# Mutating a nanobody against RNA pyrophosphohydrolase

The starting design is a nanobody whose CDR1 and CDR3 loops lie along a strand and the adjoining loop of its target, RNA pyrophosphohydrolase. All structures here are predicted, and each mutation's effect is inferred from the modelled interface, not measured.

Target: MVDSDGFRPNVGIILANAAGQVFWARRIGQNAWQFPQGGIKAQETPEEALFRELEEEVGLAPADVEVMGCTRGWLRYRLPRRLIRSRSRPVCIGQKQVWFLLRLVGEEEQVQLDRSERPEFDHWRWVDFWHPVQEVVFFKRRVYTRALQELGPLLFPDGLPRQPPVGRPRRSAPPRGCRRA

Starting design: QVQLVESGGGLVQAGGSLRLSCAASGRDFPILSMGWFRRAPGKEREFVATISLINGRTFYTDSVKGRFTISRDHAKNTVSLQMNSLRPEDTAVYYCAASNLVDAGGREENYDYWGQGTRVTVSA

This is the structural model for those sequences.
């Protein structure tokens, strides 16, 4: 439900493995990689939305993960004008997100991107902790940076890995032969 | 906004029992753990007990282990503190607190939401 400021409430998922790498997935039919995320329904708590999105987009059950914490308050990003649906009422100008940090405790083979009738992702990989900031679409970059900065100490109690300098987006190699999952 | 309301405080004789409750209400920011702190007269607020709302793990300060039990009500977003074998040194204002961390422990800075407190007096 879009709030009075035009933001839709949303959960974001940072799923880490034992090595401190994070789950990174490609949107189906696009060369656009992101963390799993999804809208919070009017009758859901953020925790309910978290586990629903985890199952729908990643195929993992609550028993497959350990929840470590979430961000304090909302992290907001605005959509580029071309992505704003100006005929919608109310108009959604962006999203406000609460981010959860999860650790994988189940088997990596339990990941299934096609569990739902409308899959979001067609490919996934583990990447270094800061990699998502370098590759994500520009208008999400600040939210990703803040979420990783806030939650990262839970994964790295002796100090975060150094954040690389924010530079020009790096060209990614095309995914190997994958057009659709 | 999350609001925490404590109840169950009062006057009790040493060796007696009390049960404190804390109800959380308001907007649904995640609350992943809840705990109890207390402030005795003339002292700084200190940690008592915490429980994860996700996995049910508990942690207690040493002086209350074996006497106090923290529990959660899965259906009602409430937390209780059962206090047995009460001593005069347990006299304090007891505060409910809530955190965005699963394992918030005994550090006050890990708790984002605080109740107004309920008074517990243990007479000799």
């Amino acid at each position: 439900m879009v709030d009075s400021d035009g933001f839709r409430p949303n959960v974001g998922i940072i799923l880490a493995n034992a090595a401190g790498q994070v789950f990174w997935a490609r949107r189906i039919g696009q060369n656009a990689w992101q963390f799993p995320q999804g809208g919070i329904k009017a009758q859901e708590t953020p925790e309910e939305a978290l586990f629903r999105e985890l199952e729908e987009e990643v195929g993992l059950a609550p028993a497959d993960v350990e929840v470590m914490g979430c961000t304090r308050g909302w992290l907001r990003y605005r959509l580029p004008r071309r992505l704003i649906r100006s005929r919608s009422r109310p108009v959604c100008i962006g999203q406000k997100q609460v981010w959860f940090l999860l650790r994988l405790v189940g088997e990596e083979e339990q990941v299934q991107l096609d569990r739902s009738e409308r899959p979001e992702f067609d490919h996934w990989r583990w990447v270094d902790f800061w990699h998502p900031v370098q590759e994500v679409v520009f208008f999400k970059r600040r939210v990703y940076t803040r979420a990783l900065q806030e939650l990262g100490p839970l994964l790295f109690p002796d100090g975060l890995p150094r954040q690389p300098p924010v530079g020009r987006p790096r060209r990614s190699a095309p995914p190997r032969g994958c057009r659709r999952a | 906004q999350v609001q925490l309301v404590e109840s169950g405080g009062g006057l009790v004789q040493a060796g007696g029992s009390l049960r404190l409750s804390c109800a959380a209400s308001g907007r649904d920011f995640p609350i992943l753990s809840m705990g109890w702190f207390r402030r005795a007269p003339g002292k700084e607020r200190e940690f008592v007990a915490t429980i994860s709302l996700i996995n049910g793990r508990t942690f207690y300060t040493d002086s209350v282990k074996g006497r106090f039990t923290i529990s959660r009500d899965h259906a009602k977003n409430t937390v209780s503190l059962q206090m047995n074998s009460l001593r005069p040194e347990d006299t304090a204002v007891y505060y409910c607190a809530a955190s965005n961390l699963v394992d918030a422990g005994g550090r006050e800075e890990n708790y984002d939401y605080w109740g107004q407190g309920t008074r517990v007096t243990v007479s000799a």

In CDR1, P30 rests against target P46, C70, V98 and F100, flanked by the binder's F29 and L32. In CDR3, N100 and V102 form backbone hydrogen bonds with target C70 and M68. Numbering is sequential along each chain. Every trial mutates the parent, the best binder so far.

## Trial 1: D28->W + P30->F + D112->W

D28 has no steady contact, P30 lies on the target's P46 and V98 patch, and D112 forms a salt bridge with target R72. What if all become aromatic?

The calculation favors this variant, which becomes the parent. F30 packs against target R72, G73, W74 and V98, W112 leans on R72, and W28 finds no partner. The phenyl ring's longer reach plausibly helps, though no mutation is isolated here.

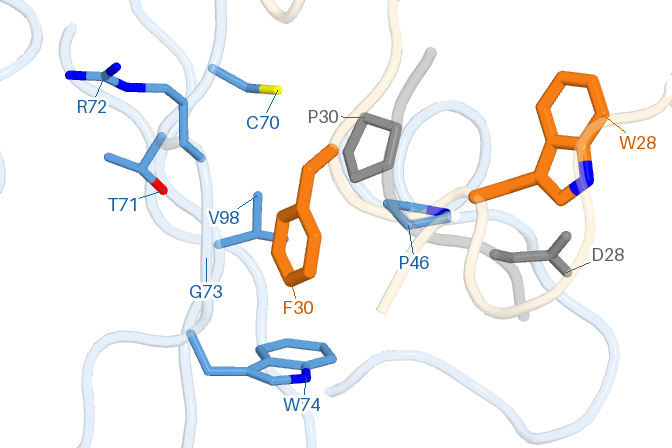
P30->F and D28->W near target P46, W74 and V98, with old side chains gray, new ones orange and target residues blue. Here and below, any dashes link polar atoms that lie close in one sampled model; the text goes by what most predictions agree on, which may be fewer bonds.

## Trial 2: L53->W + L101->Y + W112->N

L53 lacks a steady partner, while L101 touches target L154 and W112 target R72. How do these replacements fare?

Predicted binding is weaker. Y101 and N112 keep the same partners and W53 gains none, so the contacts do not explain the loss.

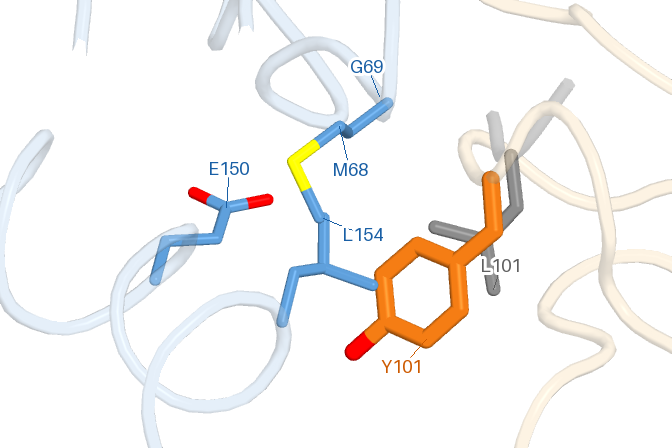
L101->Y beside target M68, E150 and L154.

## Trial 3: F29->W + N100->D + D103->R

F29 touches target P46 and W74, N100 hydrogen-bonds to target C70, and D103 sits near the like charge of target E66. What follows from a larger ring and altered charges?

The calculation strongly disfavors the combination, and the binder has no reliable placement. One possibility is that aspartate, whose side chain cannot donate a hydrogen bond, suits the C70 backbone poorly.

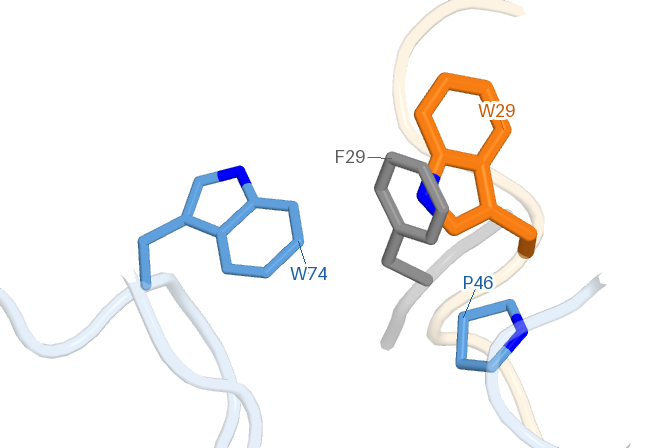
F29->W near target P46 and W74, with the variant laid onto the parent's pose.

## Trial 4: L32->I + I54->S + L101->Y

L32 covers target G69, C70 and F100, I54 meets target E47, and L101 meets target L154. What does reshaping these aliphatic residues do?

It is predicted to be very harmful, and no dependable complex emerges. Altered branching at 32 or lost nonpolar surface at 54 could contribute, as could Y101, shared with trial 2.

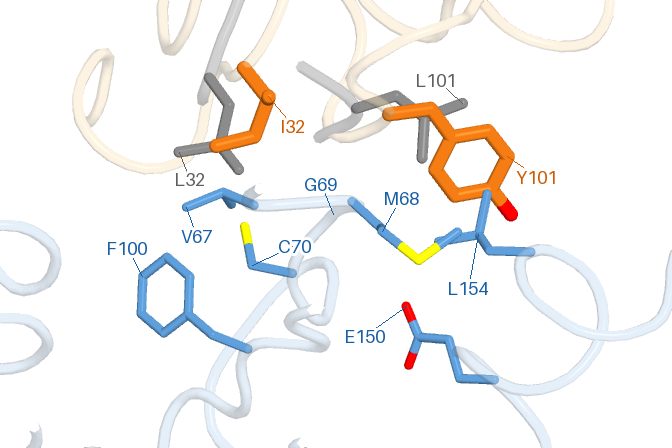
L32->I and L101->Y among target G69, C70, F100 and L154.

## Trial 5: F30->Q + L101->I

F30 lies against target R72, G73, W74 and V98, and L101 against target L154. Can an amide and a leucine isomer take their places?

The calculation disfavors the pair. I101 still reaches L154, but Q30 trades the ring's packing for a hydrogen bond to target E47. Binder F29 also leaves target P46 and W74, while W28 settles on W74. The new bond probably cannot repay the lost packing.

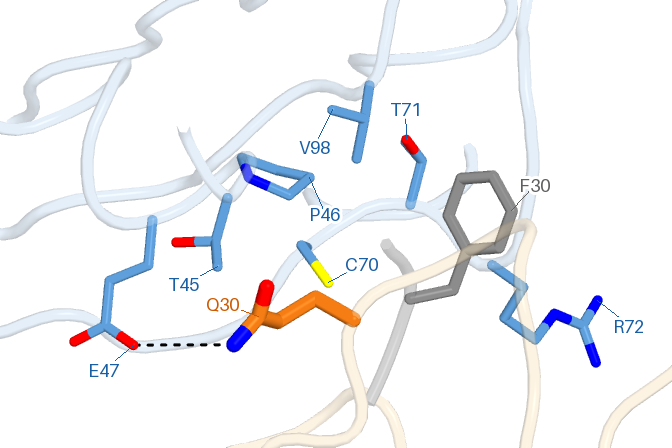
F30->Q near target P46, E47, R72 and V98.

## Trial 6: W28->D + W112->G

W28 has no steady contact, and W112 leans on target R72. What happens without these tryptophans?

Predicted binding is stronger, and both mutations carry forward. D28 packs against target W74 and hydrogen-bonds to it, while G112 only grazes R72. F30 gains target P46 and exchanges its R72 packing for a backbone hydrogen bond, as F29 releases P46 and W74. CDR1 seems to seat better, through either mutation or both.

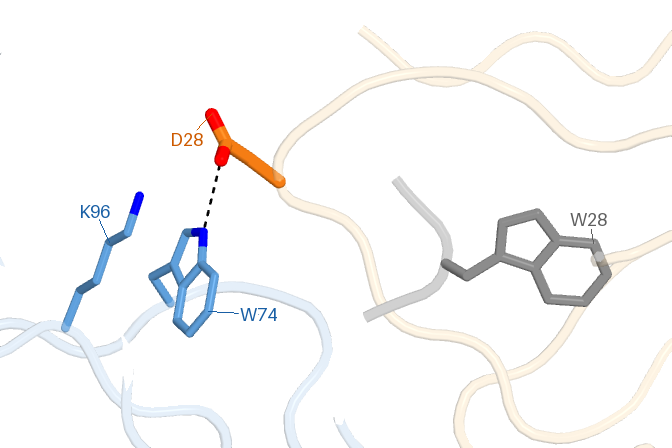
W28->D near target W74 and K96, with the old binder laid onto the new pose.

## Trial 7: F30->H + I31->T + V102->T

F30 occupies the pocket lined by target P46, W74 and V98, I31 brushes target E47, and V102 covers target V67 and M68. How do more polar side chains compare?

They are predicted to be harmful. H30 stays in the pocket but loses P46 and the backbone bond to target R72. T102 keeps M68 and hydrogen-bonds to the V67 backbone instead of packing there. Reduced nonpolar contact is a likely cause.

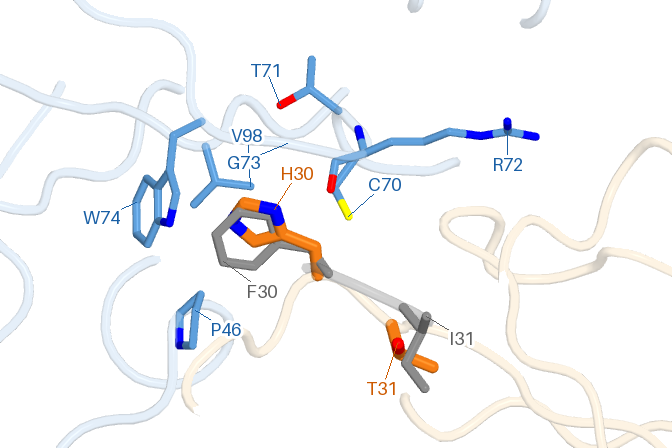
F30->H and I31->T beside target P46, R72, W74 and V98.

## Trial 8: I54->L

In CDR2, I54 only skims target E47 and V67. Does moving its branch point matter?

The mutation is predicted to be helpful and joins the parent. L54 packs against both residues, and F30 adds packing on target R72. Leucine branches farther from the backbone, which probably brings its methyl groups closer to this surface.

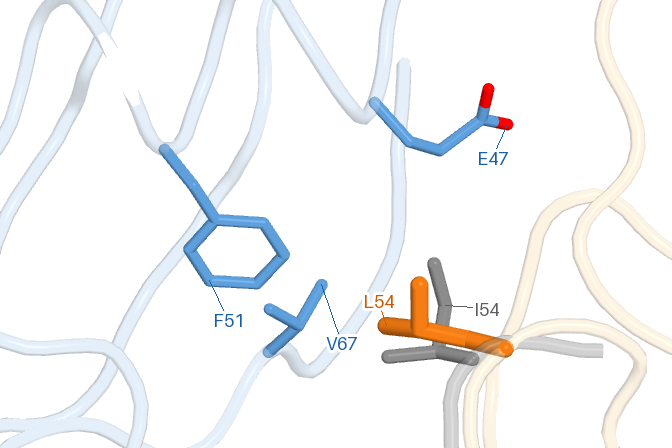
I54->L facing target E47, F51 and V67.

## Trial 9: F30->E + L101->F

F30 fills its pocket and L101 touches target L154. What about an acid at the first and a ring at the second?

Predicted binding is far weaker, with no settled binding mode. Burying a charge in the largely nonpolar pocket is a likely cost, although F101 may contribute.

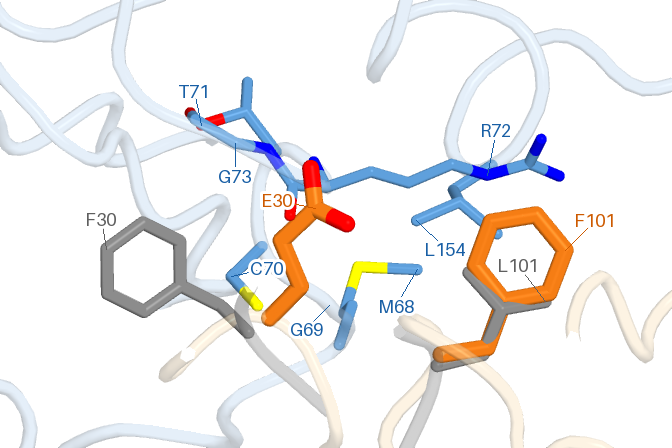
F30->E and L101->F near target C70, R72 and L154, with the variant laid onto the parent's pose.

## Trial 10: F30->Y + L54->D + D103->F

F30 sits in the pocket, L54 on target E47 and V67, and D103 near target E66. What comes of adding a hydroxyl and relocating an acid?

The calculation strongly disfavors the set and cannot place the binder reliably. D54 may repel E47, but the mutations' effects cannot be separated.

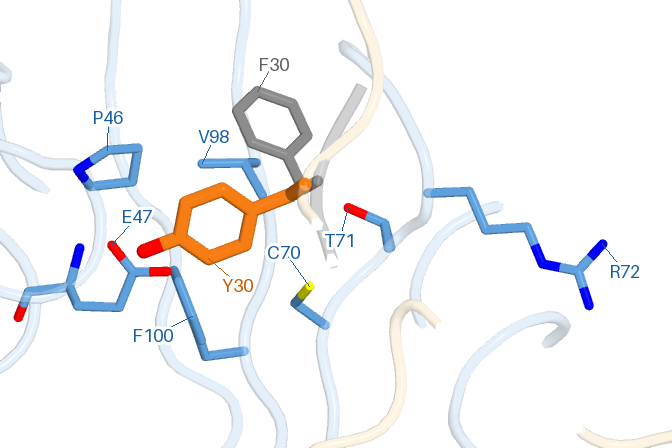
F30->Y near target P46, E47 and V98, with the variant laid onto the parent's pose.

## Trial 11: F30->Y

F30 contacts target P46, R72, G73, W74 and V98. What does the hydroxyl do alone?

It makes predicted binding much weaker. Y30 keeps the backbone bond to R72 but stops packing against R72 and G73, while binder Y113 gains a hydrogen bond to the R72 backbone. The pocket apparently accommodates the extra polar atom poorly, which could also account for trial 10.

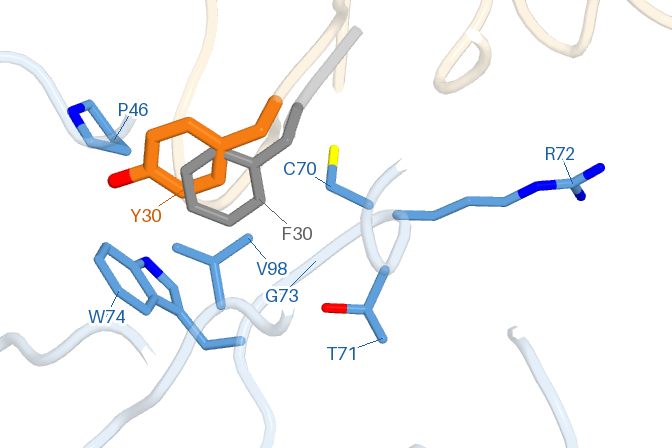
F30->Y among target P46, R72, G73, W74 and V98.

## Trial 12: F30->P + I31->V + L54->I

F30 hydrogen-bonds to the backbone of target R72, I31 brushes target E47, and L54 covers target E47 and V67. Will proline and beta-branched residues serve?

This variant is heavily disfavored by the calculation. V31 and I54 keep the same partners, but P30 touches target P46, C70, V98 and F100, leaving the R72 to W74 loop. Proline has neither the ring's reach nor a backbone NH, which probably matters.

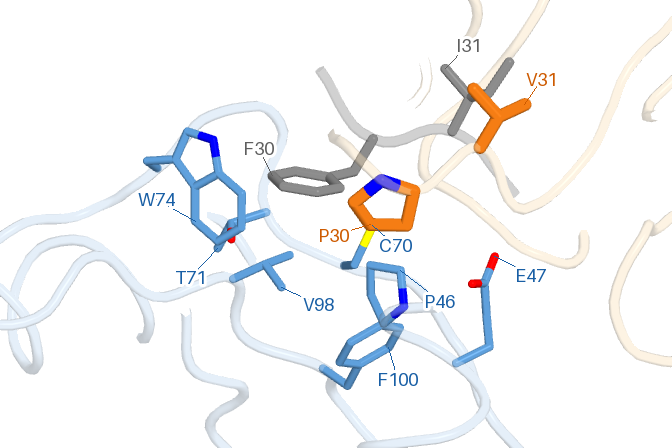
F30->P and I31->V near target P46, E47, V98 and F100.

## Trial 13: F30->P + L54->I + G112->N

F30 holds the target loop, L54 meets target E47 and V67, and G112 has no steady partner. What changes with asparagine in the mix?

Predicted binding falls far below the parent's. N112 reaches target R72 and F29 moves onto the loop, but D28 loses target W74 and I54 keeps only V67. F29 appears to be a poor substitute for F30.

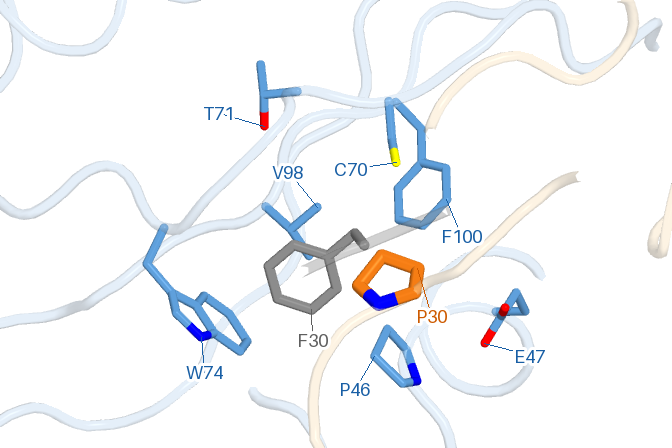
F30->P beside target P46, C70, W74 and V98.

## Trial 14: L54->Y

L54 rests on target E47 and V67. Does a ring suit this site?

The calculation disfavors it. Y54 adds target F51 and binder N100 hydrogen-bonds to target E150, but L32 loses target E47 and F100. The larger side chain may gain its contact at the expense of CDR1.

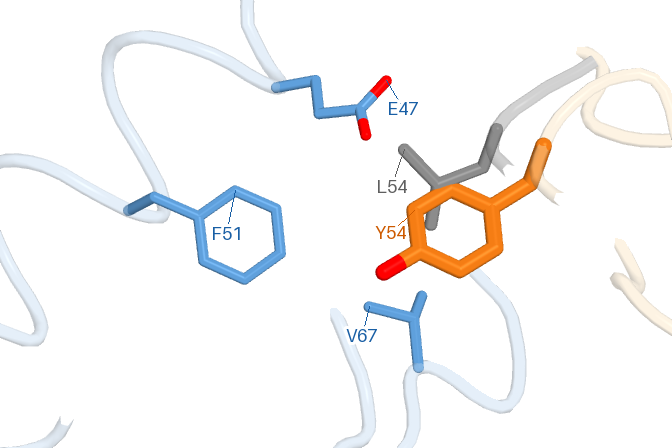
L54->Y facing target E47, F51 and V67.

## Trial 15: V102->W

V102 packs against target V67 and M68 and pairs with the M68 backbone. How does tryptophan fare here?

It is predicted to be very harmful, leaving no trustworthy pose. The indole is probably too bulky to let the backbones pair.

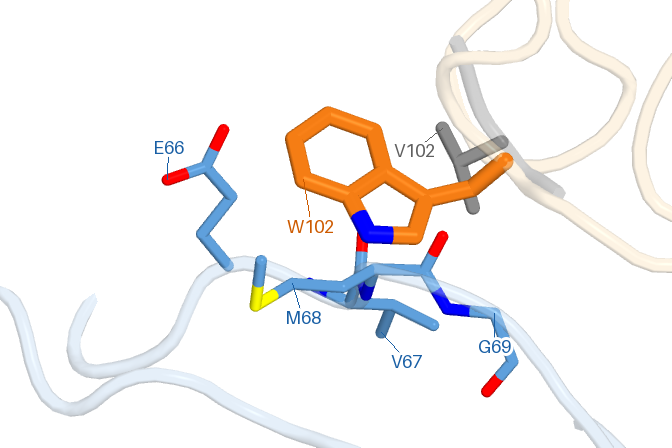
V102->W by target E66, V67 and M68, with the variant laid onto the parent's pose.

## Trial 16: F30->P + S33->A + L54->I

S33 makes no steady contact, while F30 fills the pocket and L54 covers target E47 and V67. What does this combination do?

Predicted binding is much weaker. A33 finds no partner, I54 only grazes E47, and D28 loses its hydrogen bond to target W74. P30 again cedes the target loop to F29. The recurring P30 and I54 pair is the likely cause.

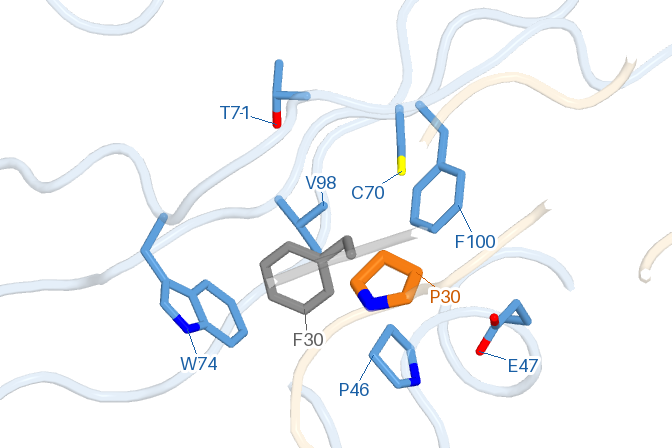
F30->P near target P46, C70, V98 and F100.

## Trial 17: D28->E + L54->I

D28 hydrogen-bonds to target W74, and L54 lies on target E47 and V67. How do two conservative mutations compare?

The pair is disfavored by the calculation. E28 still touches W74 but trades the hydrogen bond for salt bridges with target R76 and K96, and I54 loses V67. Given trial 8, isoleucine may explain the drop, leaving the effect of E28 uncertain.

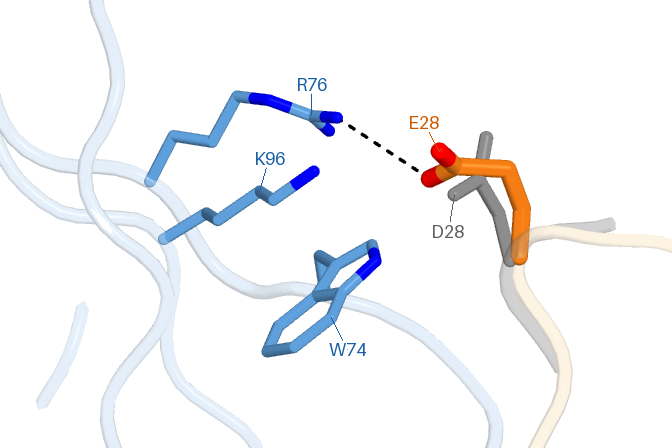
D28->E near target W74, R76 and K96.

## The design with P30->F + I54->L + D112->G

The best design is the parent established in trial 8. Its interface is confidently modelled, and its predicted binding is far stronger than the starting design's.

Final design: QVQLVESGGGLVQAGGSLRLSCAASGRDFFILSMGWFRRAPGKEREFVATISLLNGRTFYTDSVKGRFTISRDHAKNTVSLQMNSLRPEDTAVYYCAASNLVDAGGREENYGYWGQGTRVTVSA

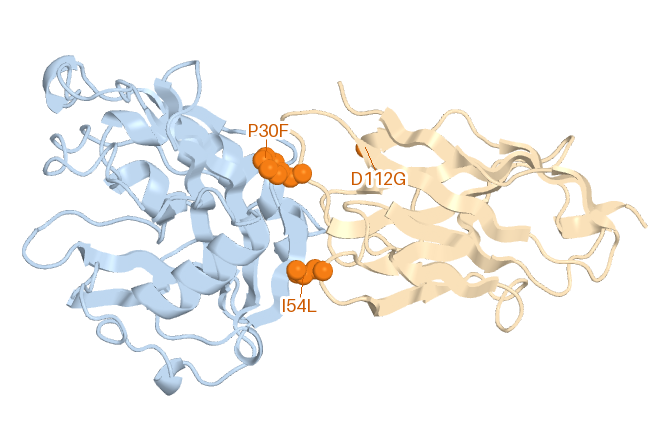
The final complex, with the target pale blue, the binder pale orange and side chains that differ from the start as orange spheres.

## What this target wants

The predictions favor phenylalanine at binder position 30, filling the pocket of target P46, W74 and V98 while its backbone bonds to R72. Tyrosine is strongly disfavored there, and variants carrying proline, histidine, glutamine or glutamate all rank lower, though alongside other mutations. At 54, leucine is favored over isoleucine or tyrosine against target E47 and V67.

The favored design also keeps D28 on target W74, L32 on target C70 and F100, and L101 on target L154, and it manages without a salt bridge at 112. Binder N100 and a compact V102 supply backbone bonds to the target strand. The predictions argue against bulk at 102, and against trading snug nonpolar packing for extra polar contacts.